# Mutating a nanobody against ribosomal protein bS6

The target is small ribosomal subunit protein bS6 from unclassified Spirochaetota.

Target sequence: MRPYELTVIFPTEEELYRPAKESVSATLKELGGEIVKEDELGERQLAYEIKDRMRGRYVLYVYKLPPEKVIAAEKVFKLETNILKYLFIRAED

Starting nanobody, numbered sequentially along the chain: QVQLQESGGGLVQPGGSLRLSCAASGFTVSSYAMGWFRQAPGKEREFVAASSQPLLLLNYADSVKGRFTISTDNAKNTVYLQMNSLNSGDTAVYYCAADKRQSVRIDREERYSYWGQGTQVTVSS

In silico complex, binder last:
Amino acid sequence: MRPYELTVIFPTEEELYRPAKESVSATLKELGGEIVKEDELGERQLAYEIKDRMRGRYVLYVYKLPPEKVIAAEKVFKLETNILKYLFIRAED
Amino acid sequence: QVQLQESGGGLVQPGGSLRLSCAASGFTVSSYAMGWFRQAPGKEREFVAASSQPLLLLNYADSVKGRFTISTDNAKNTVYLQMNSLNSGDTAVYYCAADKRQSVRIDREERYSYWGQGTQVTVSS
């Protein structure tokens, strides 16, 4: 199975960011996924305010997870208050 | 068929303003990373500005921060570059580009699959 990409945007406060970042990793693993790489891409200004925030911390997860499990992951991520936004990026090349 | 069509280039005096437009067809600009790049004669093409609505990204080259603004009209499927306080260093052919893969590296020209033909901006005293 080839790797896919997940980009997640977190709050900037370390006490919110760090546990949420680890929770994403844990969720992917609990669903049977393999995390190939986690890249902390740093804090960036958001193009518009979301959840009362104008800045976010971006993390790129490169992972292997069966596509049918992505819906389960999304259900978990949608309930996490310390995830501002997430995007599963499908490589169609 | 994906197409990008730039317009709005021209001749302007230092300190002046121009607004470039990039009309897109064959895809929805709100779902892509959209960028502006420029190339002066004898120089490599360089990043100017880009945005990604899906990833809430907004980037500007340091040389244009505070002077240029990228924006999008989703209803018209058009991306704009408002250029203020123009100087001779802004003279170049300006290109609109689009990337469907949604990389956070929206300032990297090698990430962009679709390109317009360019529009000339000339700033002369």
């Amino acid at each position: 199975m080839r790797p896919y990409e997940l980009t997640v945007i977190f709050p900037t406060e370390e006490e919110l960011y760090r546990p949420a970042k680890e929770s994403v990793s844990a969720t992917l693993k609990e669903l049977g996924g393999e995390i190939v790489k986690e890249d902390e891409l740093g804090e960036r200004q958001l193009a518009y305010e979301i959840k009362d925030r104008m800045r976010g911390r971006y993390v790129l997860y490169v992972y292997k997870l069966p596509p049918e499990k992505v819906i389960a992951a999304e259900k978990v991520f949608k309930l996490e208050t310390n995830i501002l936004k997430y995007l599963f990026i499908r490589a169609e090349d | 068929q994906v197409q990008l069509q730039e317009s709005g280039g021209g001749l302007v005096q230092p300190g002046g303003s121009l607004r470039l437009s990039c009309a897109a067809s064959g895809f929805t600009v709100s779902s892509y990373a959209m960028g502006w790049f420029r190339q002066a004669p004898g120089k490599e093409r360089e990043f100017v500005a880009a945005s990604s609505q899906p990833l809430l990204l907004l980037n500007y080259a340091d040389s244009v921060k505070g002077r240029f603004t990228i924006s999008t009209d989703n209803a018209k499927n058009t991306v704009y570059l408002q250029m203020n306080s123009l100087n001779s260093g802004d003279t170049a052919v300006y290109y609109c580009a689009a990337d469907k893969r949604q990389s956070v590296r929206i300032d990297r020209e090698e990430r962009y699959s679709y390109w317009g033909q360019g529009t000339q901006v000339t700033v002369s005293s």

None of these binders has been made or assayed, so every structure and binding effect is a prediction.

## Round 1: L55->Q and L58->K

What happens when two nanobody CDR2 leucines become polar?

Prediction: The modelled interface deteriorates sharply, and the starting nanobody remains the parent sequence. In it, L55 rests against target T7 and L87, and L58 against target A47. The mutant has no reliable placement, possibly because polar groups suit these greasy contacts poorly.

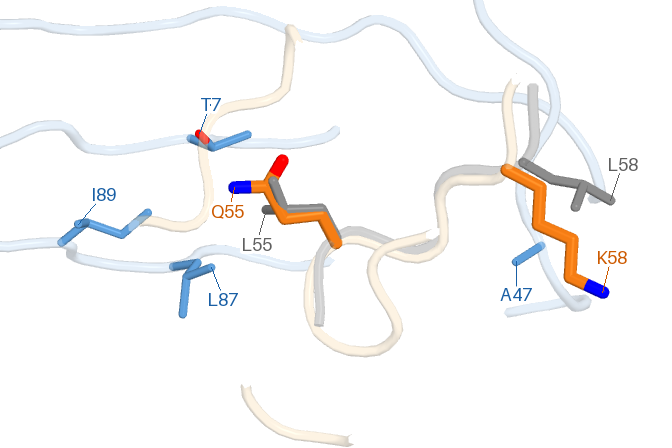
L55->Q and L58->K near target T7, A47, L87 and I89, with old side chains gray, new ones orange and target residues blue. Each close-up shows one of several predicted models, with close polar atoms joined by dashes; some don't hold up in repeat predictions, and the text doesn't count them.

## Round 2: L55->I and R101->F

How does a leucine isomer fare alongside a CDR3 aromatic?

Prediction: The calculation strongly disfavors the pair and finds no dependable binding geometry. Binder R101 only grazes target I89 in the parent. Isoleucine keeps position 55 hydrophobic, so its shape may matter, though F101 could also be responsible.

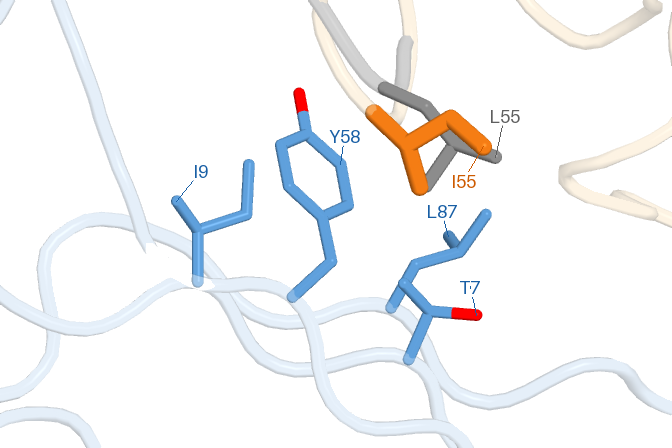
L55->I beside target T7, I9, Y58 and L87.

## Round 3: P54->G and L55->Y

What follows from putting glycine and tyrosine together in CDR2?

Prediction: Binding is predicted to weaken greatly. The backbone of binder P54 hydrogen-bonds to target K85 in the parent, whereas the mutant cannot be placed with confidence. Glycine may loosen the loop, or tyrosine may crowd the leucine's site.

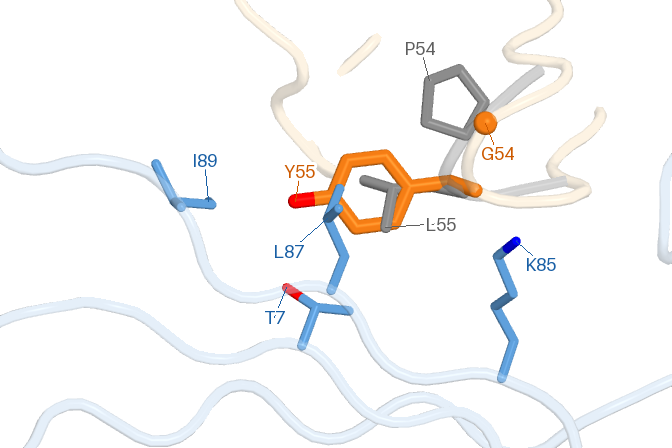
P54->G and L55->Y beside target T7, K85, L87 and I89.

## Round 4: L56->N

What does an amide do at binder position 56?

Prediction: The calculation disfavors it. L56 contacts target Y48, I50 and K85, and its backbone hydrogen-bonds to target A47 and Y58. Asparagine keeps those bonds, adds others to the target backbone at A47 and Y48, and trades K85 for L46 and A47 contacts. The new bonds may not repay the cost of stripping water from an amide.

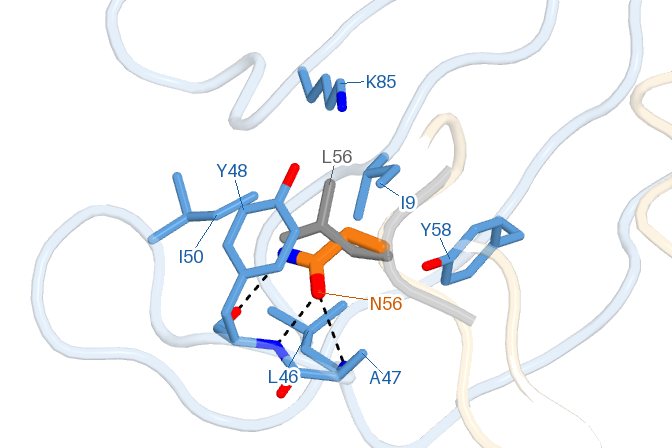
L56->N among target I9, L46, A47, Y48, I50, Y58 and K85.

## Round 5: L56->A

What if the same side chain shrinks to a methyl group?

Prediction: The modelled interface improves, making this the parent sequence. Alanine gives up target I50 and K85 but touches L46 and Y48 and retains both backbone bonds. Binder Q53 gains a backbone hydrogen bond to target Y48, suggesting that a small residue lets the loop settle better.

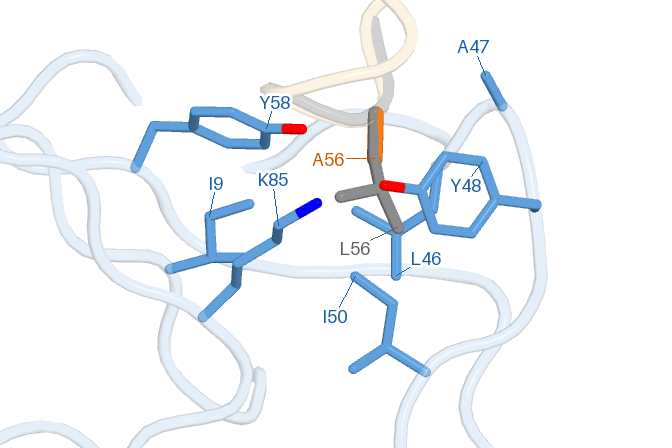
L56->A among target I9, L46, A47, Y48, I50, Y58 and K85.

## Round 6: Q102->H

How does an imidazole compare with glutamine in CDR3?

Prediction: The calculation is essentially indifferent, so the parent stays. Both residues lie against target L87 and I89, and a new contact between binder V104 and target T7 brings no clear benefit.

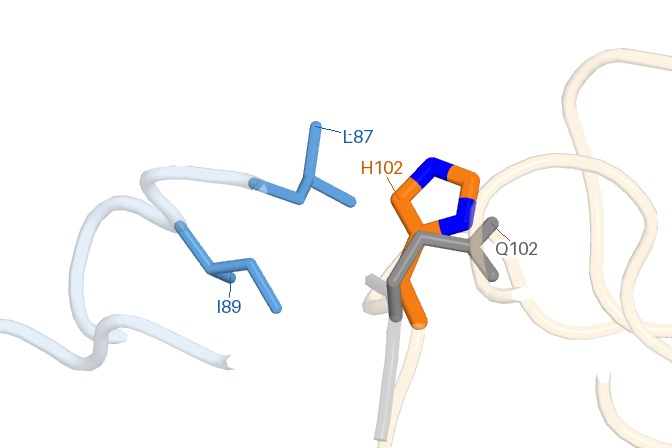
Q102->H beside target L87 and I89.

## Round 7: L58->V

What does shortening this CDR2 leucine do?

Prediction: Predicted binding holds steady, and the mutation is not kept. Valine touches target A47 just as leucine does, so the extra carbon appears dispensable.

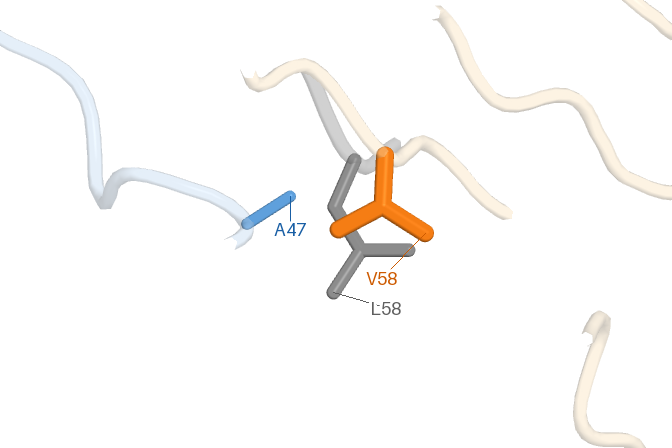
L58->V beside target A47.

## Round 8: L55->V and V104->I

What happens when CDR2 loses a carbon and CDR3 gains one?

Prediction: The pair is predicted to weaken binding. Binder I104 reaches target T7 and L60 as well as L41. V55 keeps target L87 and the backbone bond to Y58 but loses T7, perhaps filling the leucine's site incompletely.

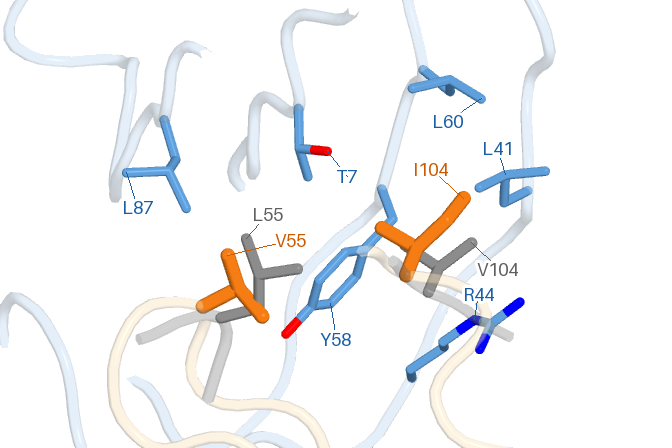
L55->V and V104->I among target T7, L41, R44, Y58, L60 and L87.

## Round 9: L55->H and L57->Y

How do two rings fare in CDR2?

Prediction: The modelled interface deteriorates badly. H55 retains leucine's partners, while Y57 keeps target Y58 and adds a hydrogen bond to target R44. Other contacts form, but binder P54 loses target K85 and binder Q102 loses target L87. These exchanges do not readily explain so large a drop.

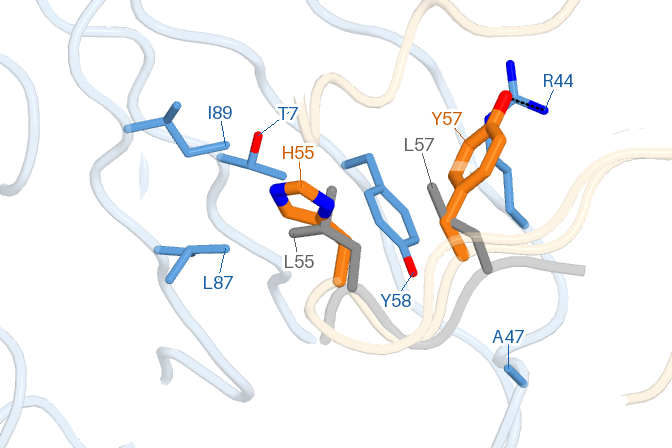
L55->H and L57->Y among target T7, R44, A47, Y58, L87 and I89.

## Round 10: L55->T and A56->I

What do adjacent beta-branched residues do to CDR2?

Prediction: They are heavily disfavored by the calculation, which yields no trustworthy complex. Threonine offers less hydrophobic surface to target T7 and L87, and isoleucine may crowd the backbone bond to target A47.

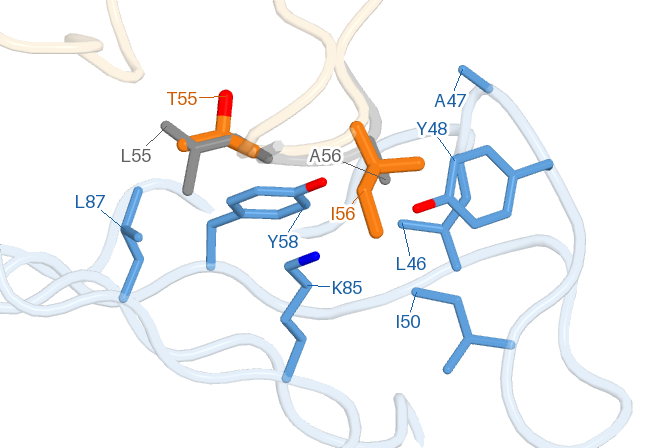
L55->T and A56->I among target L46, A47, Y48, I50, Y58, K85 and L87.

## Round 11: L55->I and A56->E

What about isoleucine followed by an acidic residue?

Prediction: Much weaker binding is expected, with the nanobody's position left uncertain. Glutamate would bring bulk and charge where alanine meets target L46 and Y48, but L55->I may also contribute.

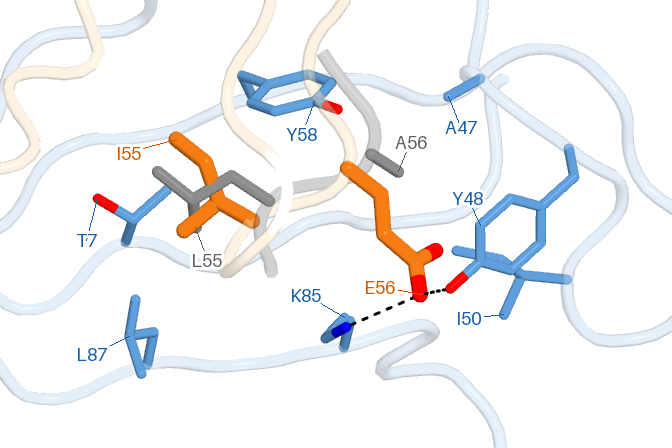
L55->I and A56->E among target T7, A47, Y48, I50, Y58, K85 and L87.

## Round 12: Q53->R and R101->Y

What is the effect of arginine in CDR2 with tyrosine in CDR3?

Prediction: The calculation shows no clear preference, and the parent stands. R53 keeps the backbone bond to target Y48 and also leans on that residue. Y101 merely brushes target I89, where arginine has no stable partner. Both side chains seem peripheral here.

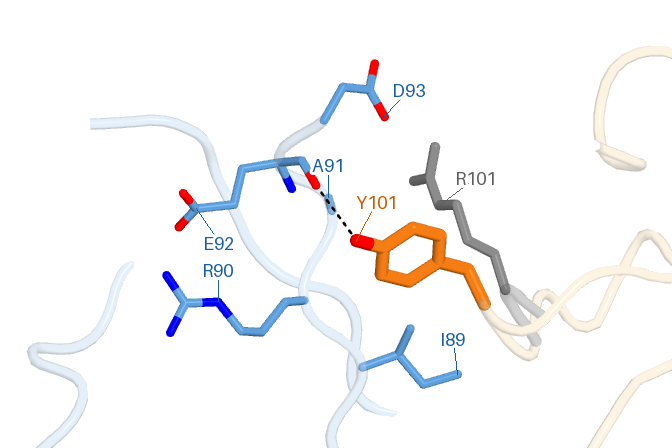
R101->Y near target I89, R90, A91, E92 and D93.

## Round 13: L57->T and V104->A

How does the binder respond to a smaller residue in each loop?

Prediction: The modelled interface deteriorates. Both new residues hydrogen-bond to target R44, A104 through its backbone, and binder R105 pairs with target D39. However, position 104 swaps target L41 for T7, binder A56 loses target L46, and binder Q102 loses target L87. Lost hydrophobic contact may outweigh the polar gains.

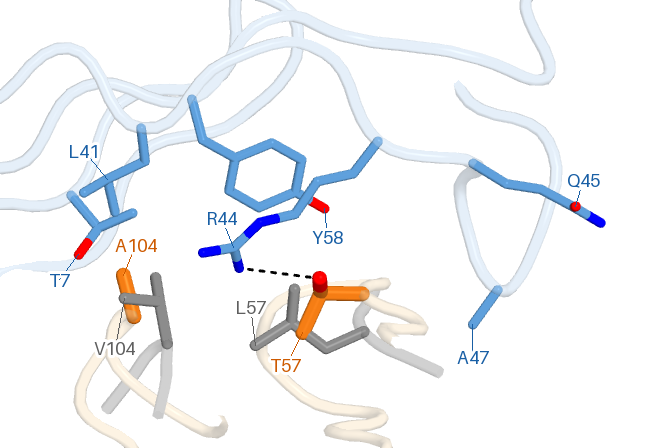
L57->T and V104->A among target T7, L41, R44, Q45, A47 and Y58.

## Round 14: P54->M and R105->D

What comes of replacing the CDR2 proline while reversing a CDR3 charge?

Prediction: The pair is predicted to strengthen binding and becomes the parent sequence. M54 exchanges the backbone bond to target K85 for a hydrophobic contact with L87. Position 105 has no lasting partner before or after, but binder R101 gains a salt bridge to target E5, and binder V104 meets target R44. Either mutation could be responsible.

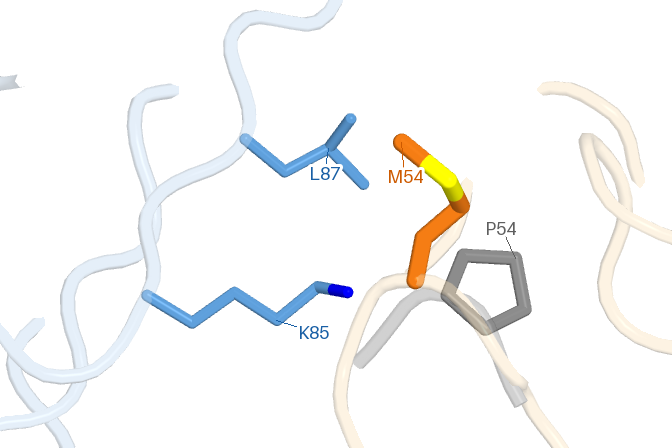
P54->M beside target K85 and L87.

## Round 15: L55->K and L57->F

How do lysine and phenylalanine compare with two CDR2 leucines?

Prediction: The calculation strongly disfavors them and settles on no credible arrangement. Lysine would put a charge against target T7 and L87, while phenylalanine may be too bulky beside target Y58.

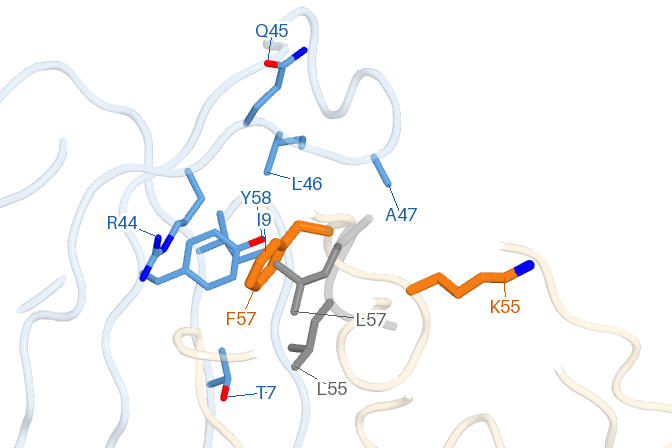
L55->K and L57->F among target T7, I9, R44, Q45, L46, A47 and Y58.

## Round 16: K100->L and R101->L

What happens when two basic CDR3 residues turn hydrophobic?

Prediction: Predicted binding weakens. Position 100 loses a marginal contact with target I89. L101 only skims I89, giving up arginine's salt bridge to target E5 and contact with E92. This acidic neighborhood may suit positive charges better.

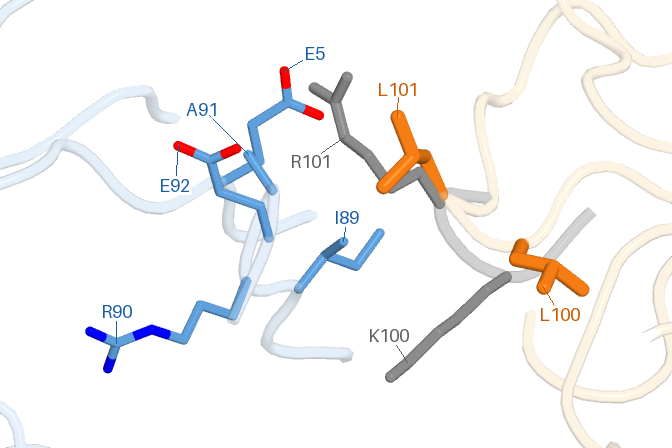
K100->L and R101->L near target E5, I89, R90, A91 and E92.

## Round 17: L57->V and L58->V

What do consecutive valines do in CDR2?

Prediction: The calculation favors them, and both enter the parent sequence. V57 contacts target R44 as well as Y58. V58 keeps target A47 and adds Q45, including a backbone-to-backbone hydrogen bond, although binder A56 loses target L46 and the R101 bridge to target E5 disappears. Valine favors extended backbones, which may help strand pairing. L58->V alone was neutral in an earlier parent, suggesting a role for V57 or the combination.

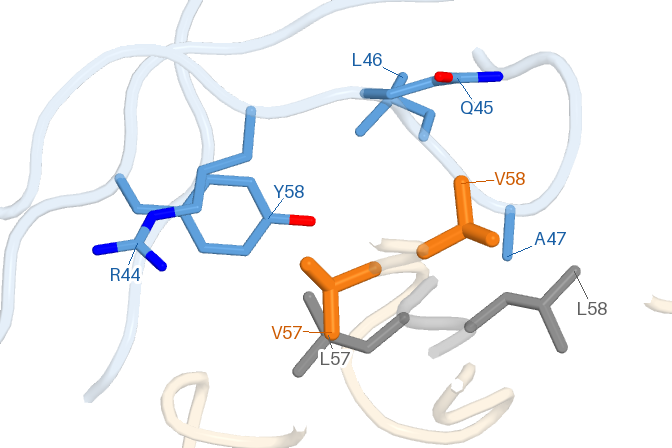
L57->V and L58->V among target R44, Q45, L46, A47 and Y58.

## Round 18: Q102->H

How does histidine fare at binder position 102 in this parent?

Prediction: The modelled interface is about as good as before, so glutamine stays. Either residue covers target L87 and I89.

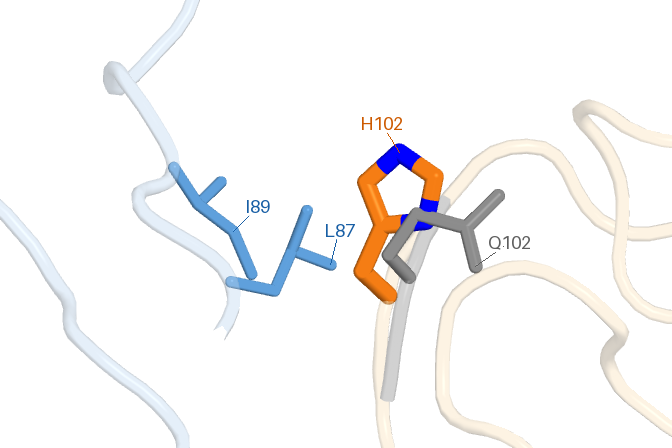
Q102->H next to target L87 and I89.

## What the predictions favor

The best design carries P54->M, L56->A, L57->V, L58->V and R105->D, and is predicted to bind far better than the starting nanobody.

Final sequence: QVQLQESGGGLVQPGGSLRLSCAASGFTVSSYAMGWFRQAPGKEREFVAASSQMLAVVNYADSVKGRFTISTDNAKNTVYLQMNSLNSGDTAVYYCAADKRQSVDIDREERYSYWGQGTQVTVSS

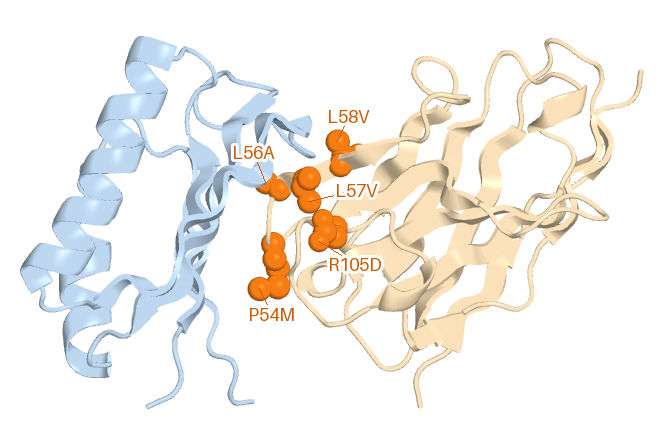
The whole final complex, with the target pale blue, the binder pale orange and mutated side chains as orange spheres.

CDR2 carries most of the modelled interface. The predictions favor leucine at binder position 55, against target T7 and L87: every replacement fared worse, although each came with a second mutation. Position 56 does best with a small alanine, its backbone bonded to target A47 and Y58. Compact hydrophobic valines at 57 and 58 suit target R44, Q45, A47 and Y58. Methionine at 54 covers target L87, though its benefit is not separated from that of D105.

In CDR3, glutamine or histidine at 102 suits target L87 and I89, while V104 lies against target L41, R44 and Y58. The predictions caution against replacing binder L55, enlarging A56, removing both positive charges at 100 and 101, or trading hydrophobic contact for extra side-chain hydrogen bonds.